# A minibinder against a Kutzneria zinc finger protein

The starting design is a 93-residue helical minibinder that rests against a zinc finger protein from Kutzneria, using both its helices and the loops between them. The target sequence may represent a single domain of that protein.

Target: MNPCGQLPQPHFTWQPAALRRHCYLADHPAWPGTELPALCGVVIVSRRADRDEWWWPTCPHCYDEARRIQLRWAG

Starting design: QKMSKKELIKRLEKLRKKVKKILSKREFVDDKALNEFKKFAKDTIDHLSSKKKKIIEEAIDKLQEAMGNGNSPSQLAITIIAIIDIMIKFLKN

Here is the predicted structure of the unmutated complex.
């Protein structure tokens, strides 16, 4: 069996965009203005979010993919 | 409509137990738990002095900043539990 259990725990950076909170796999935010694909595949732009935006609903596809990555790491 | 201090403490203790279970399973805190946290935090602030209100508001701001700075699911759950503990402490005083 592959000894991948030595890999560090995955980190997720959340970014509100288009009325939902998306995430990408990163231990720090991309530079402001950077365009990159979220885990759901939607292209988002890294930026500082307003206080209210952090309470937007979670993108269900980002959540599902993030959960799958976390569970694979946990074993 | 307005929740008493005693009922709010009970709800916060129940939510804390739920988040601790999520943490032990290395799961993500879901929207339902986050929405409960937001509601209970708002109700808690309404019972507190302006000094204690600011402490809770600043802790919540740091949680939001942590989400944007990259975190593991365990780190976010731990932070939420810590804020709940502060809210319960303030409500009991």

One binder loop, carrying Arg26, Glu27 and Phe28, lies along the target's helical surface from Tyr63 to Ala74. The binder's second and third helices cover target Trp54 and Trp55, while binder Asp31 and Asp61 form salt bridges with target Arg21 and Arg51, respectively. Binder Met67 and Asn71 pair backbone to backbone with a target strand at Trp14 and Phe12.

All structures and outcomes here are computed predictions, and none comes from a laboratory measurement. Each variant is compared with the parent sequence, meaning the best design up to that point.

## 1. P73E

P73E is expected to reduce affinity. Binder Pro73, at the start of the fourth helix, sits against target Phe12 and Gln70, whereas the glutamate variant has no reliably modelled position on the target. A flexible, charged side chain is probably a poor substitute for a compact ring beside phenylalanine.

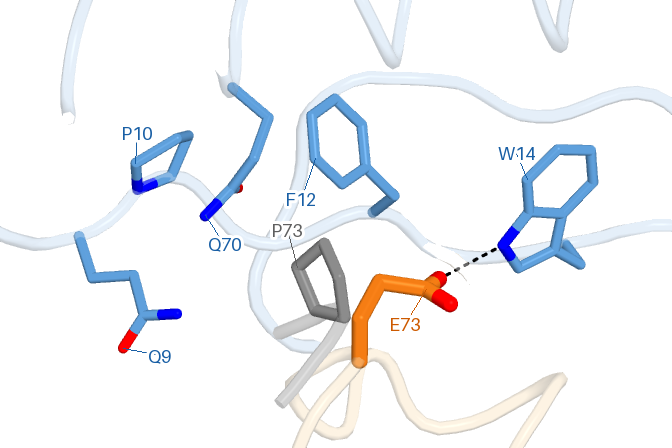
P73E near target Phe12, Trp14 and Gln70, with the old side chain in gray, the new one in orange and target residues in blue. Only one of the repeated predictions is pictured each time, with dashes for its possible hydrogen bonds; the text follows the consensus of the predictions, so the two can differ.

## 2. D30Q

D30Q comes out behind in the prediction. Binder Asp30 lies in a loop and only grazes target Tyr63, yet with glutamine the complex becomes uncertain. So faint a contact does not explain the loss.

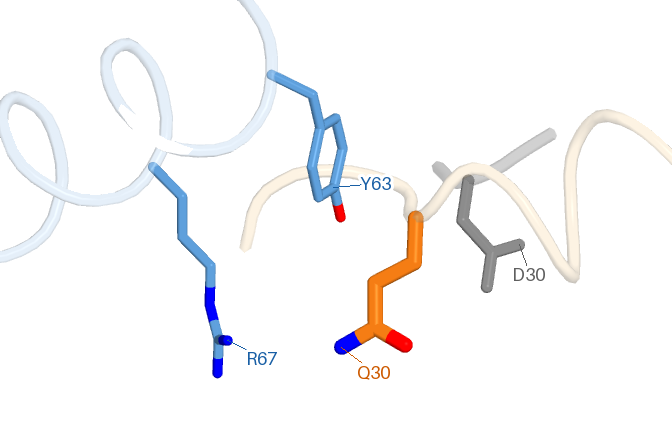
D30Q beside target Tyr63 and Arg67.

## 3. E27R

With E27R, predicted binding is reduced. Glu27 in the binder loop forms a salt bridge with target Arg67, and the variant cannot be placed with confidence. The replacement likely turns an attraction into repulsion between positive charges.

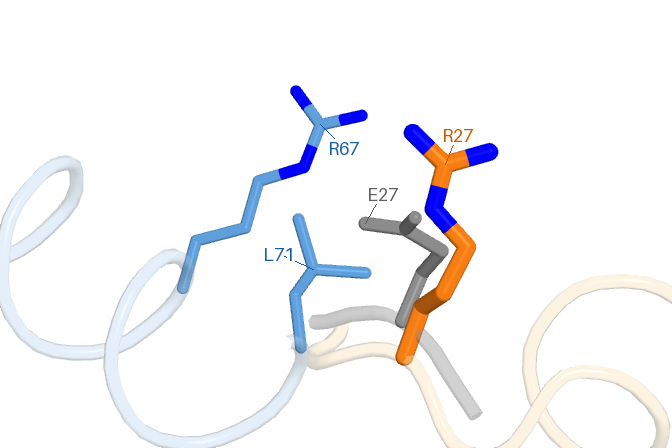
E27R with target Arg67 and Leu71.

## 4. D30A

D30A falls far behind the parent sequence in the prediction. The light touch of binder Asp30 on target Tyr63 gives way to an ill-defined complex. Since glutamine also fares poorly, aspartate may help shape the turn into the second helix, a common role for its short, hydrogen-bonding side chain.

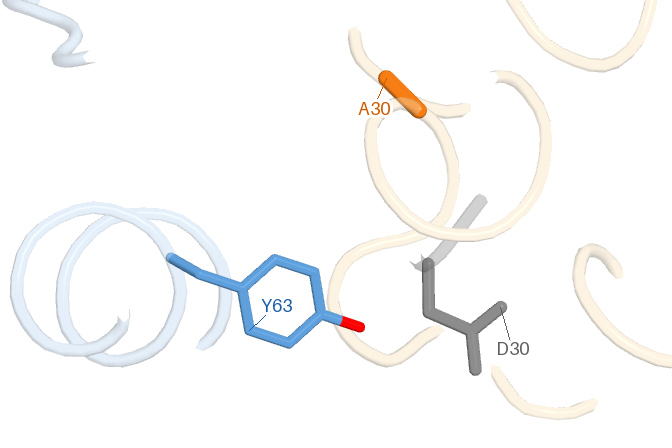
D30A overlaid on the parent's pose, next to target Tyr63.

## 5. F28I

F28I is expected to enhance affinity greatly, and this variant becomes the parent sequence. In the binder loop, Phe28 contacts target Phe12, Trp14, Tyr63, Ala66 and Arg67. Isoleucine gives up the strand residues Phe12 and Trp14, keeps the helical ones and adds target Gln70.

Elsewhere, binder Asp30 settles against target Tyr63, and binder Pro73 and Ser74 engage target Gln9, although the salt bridge from binder Asp31 to target Arg21 is lost. The smaller, branched side chain may let the binder seat itself better while keeping this contact hydrophobic.

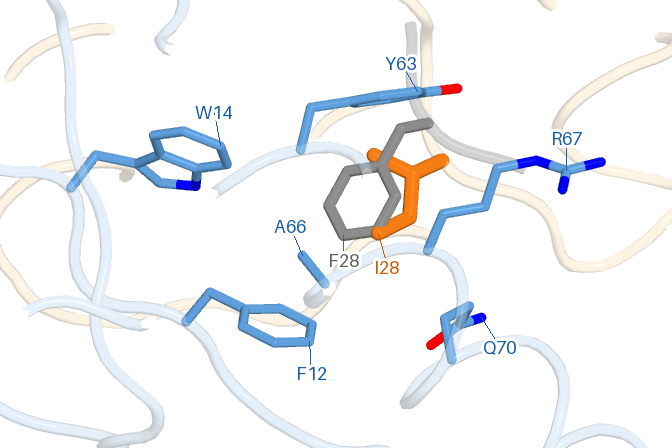
F28I among target Phe12, Trp14, Tyr63, Ala66, Arg67 and Gln70.

## 6. F37P

F37P sharply reduces predicted binding. In this parent, binder Phe37 has no consistent contact with the target, and the proline variant finds no dependable orientation. Proline lacks a backbone amide hydrogen and may distort the second helix, besides removing any support the aromatic ring provides.

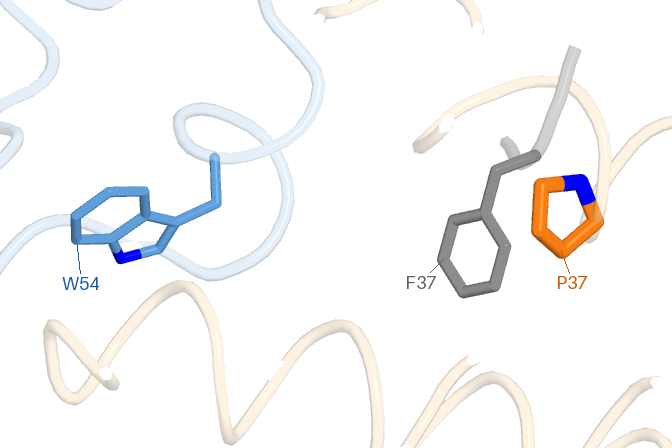
F37P with target Trp54.

## 7. G68I

The G68I variant comes out far behind in the prediction. Gly68, in the binder's third helix, brushes target Thr13, Trp14 and Pro29, and with isoleucine no convincing complex emerges. There is probably too little room for a bulky side chain so near the backbone pairing with the target strand.

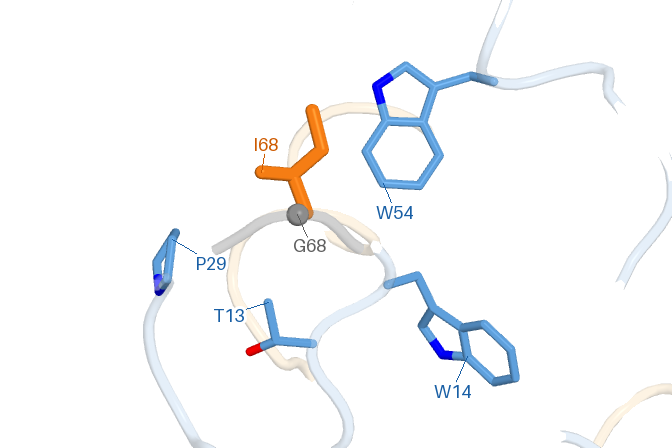
G68I near target Thr13, Trp14, Pro29 and Trp54.

## 8. L63S

A large drop in affinity is expected from L63S. Binder Leu63, also in the third helix, leans on target Trp54, while the serine variant's placement is uncertain. A small polar group presumably cannot replace leucine's hydrophobic cover of the indole ring.

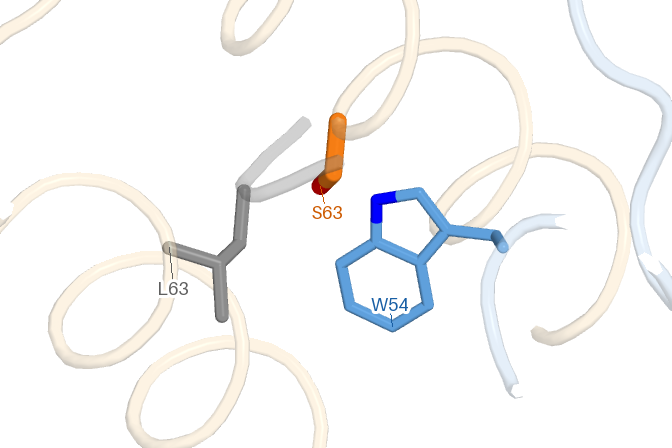
L63S beside target Trp54.

## 9. S74K

Predicted binding is much reduced by S74K. Ser74, in the binder's fourth helix, hydrogen-bonds to target Gln9 through both backbone and side chain. Lysine leaves the arrangement unresolved, perhaps because it is too long to reproduce the hydroxyl's close-range bond.

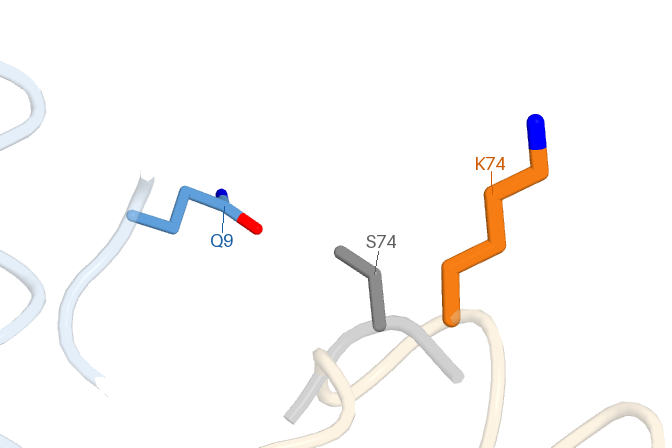
S74K next to target Gln9.

## 10. F37Y

F37Y is expected to reduce affinity substantially. Binder Phe37 has no stable target contact to lose in this parent, and the tyrosine variant is not reliably positioned, so the contacts offer no explanation. Taken with the proline result, this suggests that the site prefers a purely nonpolar ring.

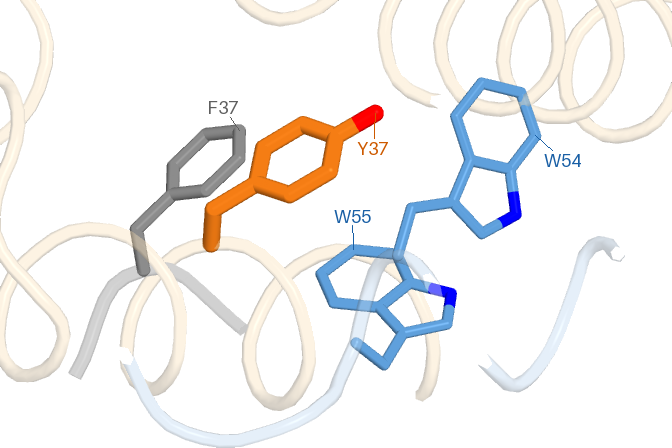
F37Y with target Trp54 and Trp55.

## 11. I28R

I28R lands far behind in the prediction. Binder Ile28 nestles against target Tyr63, Ala66, Arg67 and Gln70, but no trustworthy fit is found for arginine. Unlike isoleucine or phenylalanine, it would bring a positive charge into a largely nonpolar contact beside target Arg67, which is a likely cause.

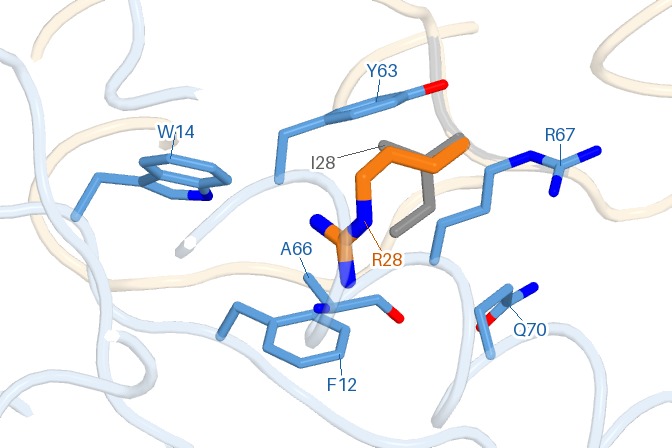
I28R overlaid on the parent's pose, among target Tyr63, Ala66, Arg67 and Gln70.

## 12. S72T

With S72T, predicted binding is greatly improved, and the replacement joins F28I in the parent sequence. Binder Ser72, in the loop before the fourth helix, touches target Gln9. Threonine keeps that contact and also reaches target His11, while the salt bridge from binder Asp31 to target Arg21 returns. The gain may reflect this overall seating more than the added methyl group itself.

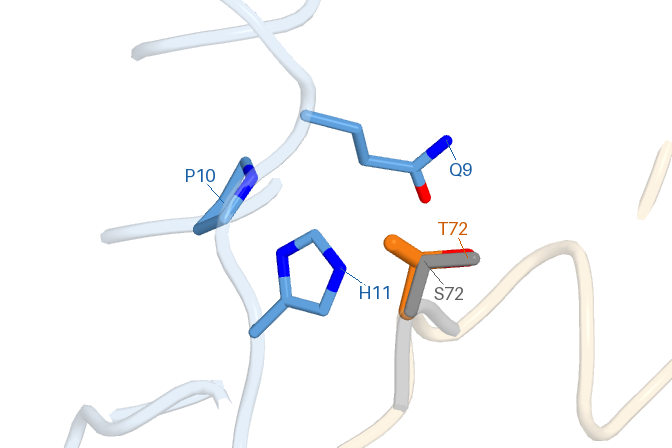
S72T beside target Gln9, Pro10 and His11.

## 13. Q64K

Q64K is expected to weaken affinity severely. Gln64, in the binder's third helix, lies against target Trp54, and the lysine variant has no well-defined binding mode. A positive charge may be unwelcome near target Arg51, which pairs with binder Asp61 one helical turn away.

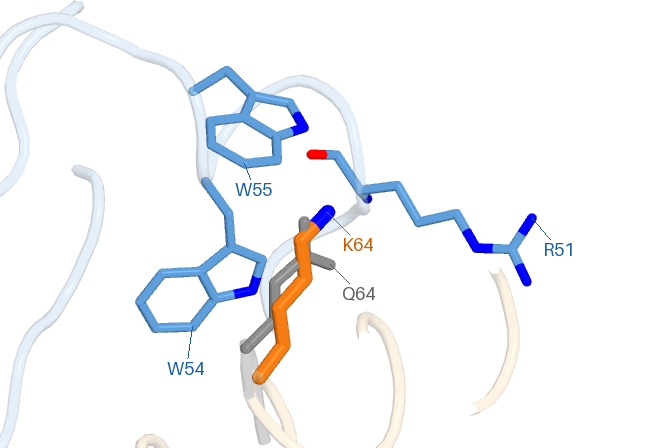
Q64K overlaid on the parent's pose, with target Arg51, Trp54 and Trp55.

## 14. K38H

K38H comes out ahead in the prediction and is carried forward. Both lysine and histidine at this position in the binder's second helix rest on target Trp55. The partner is the same, so the benefit may come from a flat, mostly neutral ring suiting the indole better than a flexible, charged chain does.

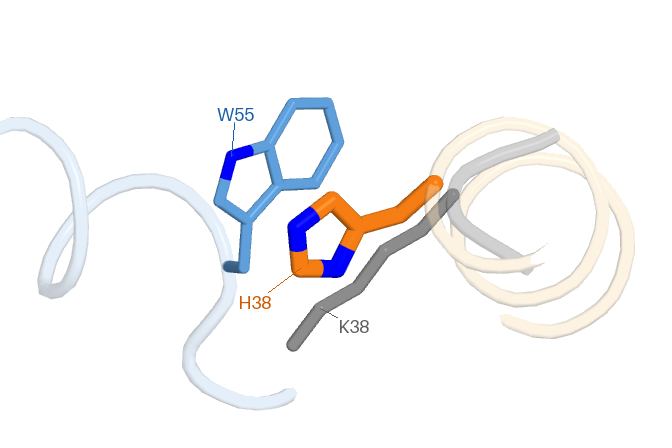
K38H next to target Trp55.

## 15. R26K

R26K leaves predicted binding essentially unchanged, and the parent keeps arginine. Either residue in this binder loop makes a backbone hydrogen bond to target Gln70 and lies against target Trp73 and Ala74. Lysine drops arginine's hydrogen bond to the backbone of target Ala74, which therefore seems to contribute little.

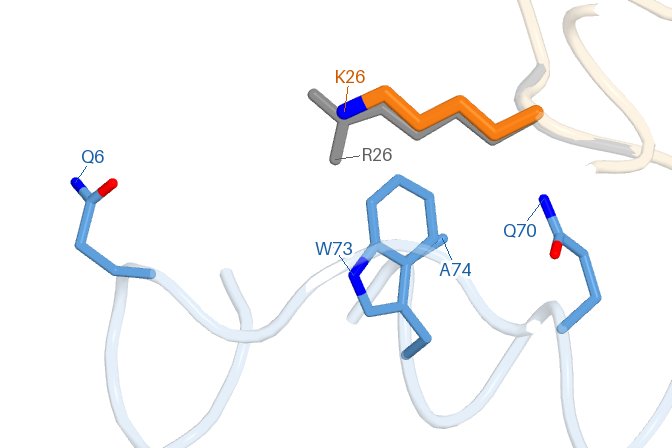
R26K near target Gln70, Trp73 and Ala74.

## 16. Q64F

The Q64F variant finishes about level in the prediction and is not adopted. Phenylalanine preserves glutamine's contact with target Trp54 and adds target Trp55, which binder Ile60 now also meets. Meanwhile, binder Arg26 loses its hydrogen bond to the backbone of target Ala74. The site appears to accept neutral side chains of quite different kinds, though the extra packing brings no net gain.

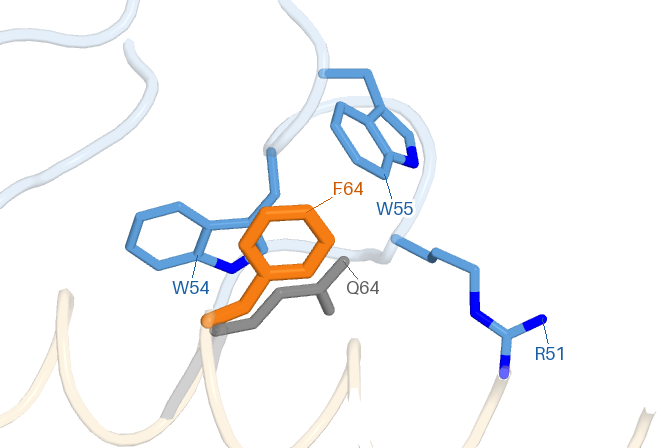
Q64F with target Arg51, Trp54 and Trp55.

## 17. T72S

Little change in affinity is expected from T72S, so threonine stays. In this parent, which includes His38, serine reaches target Gln9 and His11 just as threonine does, and binder Ile60 gains a contact with target Trp55. Threonine's earlier advantage may depend on the surrounding sequence or partly reflect variability in the prediction.

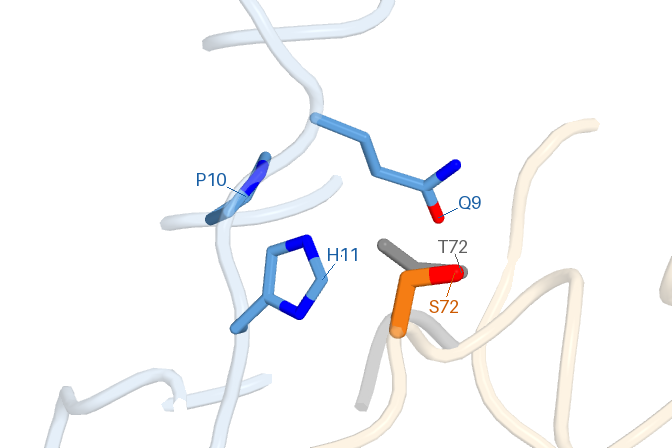
T72S beside target Gln9, Pro10 and His11.

## The final design

The best design overall is F28I/K38H/S72T. It comes out far ahead of the starting design in the prediction, and its interface is modelled with confidence.

Final sequence: QKMSKKELIKRLEKLRKKVKKILSKREIVDDKALNEFHKFAKDTIDHLSSKKKKIIEEAIDKLQEAMGNGNTPSQLAITIIAIIDIMIKFLKN

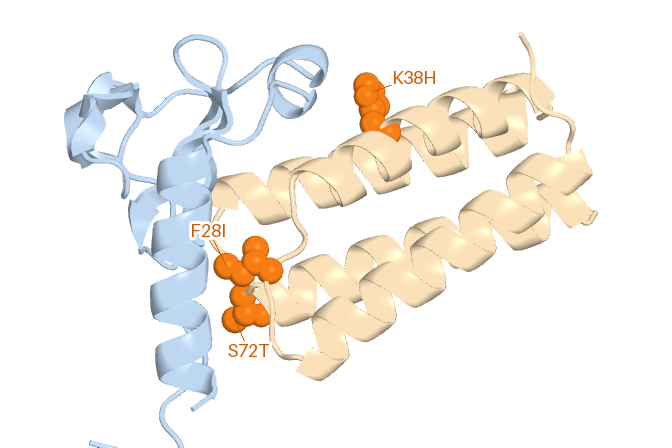
The whole final complex, with the target in pale blue, the binder in pale orange and the F28I/K38H/S72T side chains as orange spheres.

## What this target wants from a binder

Along the target's helical surface, the predictions favor a compact hydrophobic residue at binder position 28, where isoleucine does far better than phenylalanine or arginine. They also favor the acidic residues nearby: binder Glu27 opposite target Arg67, and binder Asp30 ahead of the second helix. Position 26 accepts arginine or lysine. Binder Asp31 and Asp61 pair with target arginines too, although neither is varied here.

Around target Trp54 and Trp55, the preferred binder residues are rings and nonpolar groups: His38, Leu63 and Phe37, which contacts target Trp55 in the final model. Binder position 64 takes glutamine or phenylalanine.

At the target strand and the loop before it, the models favor close backbone pairing through binder Met67 and Asn71, with small residues around them. These are binder Gly68, threonine or serine at 72, Pro73, and Ser74 for its hydrogen bonds to target Gln9.

The predictions argue against positive charge at binder positions 27, 28, 64 and 74, glutamate at 73, bulk at 68, serine at 63, glutamine or alanine at 30, and proline or tyrosine at 37.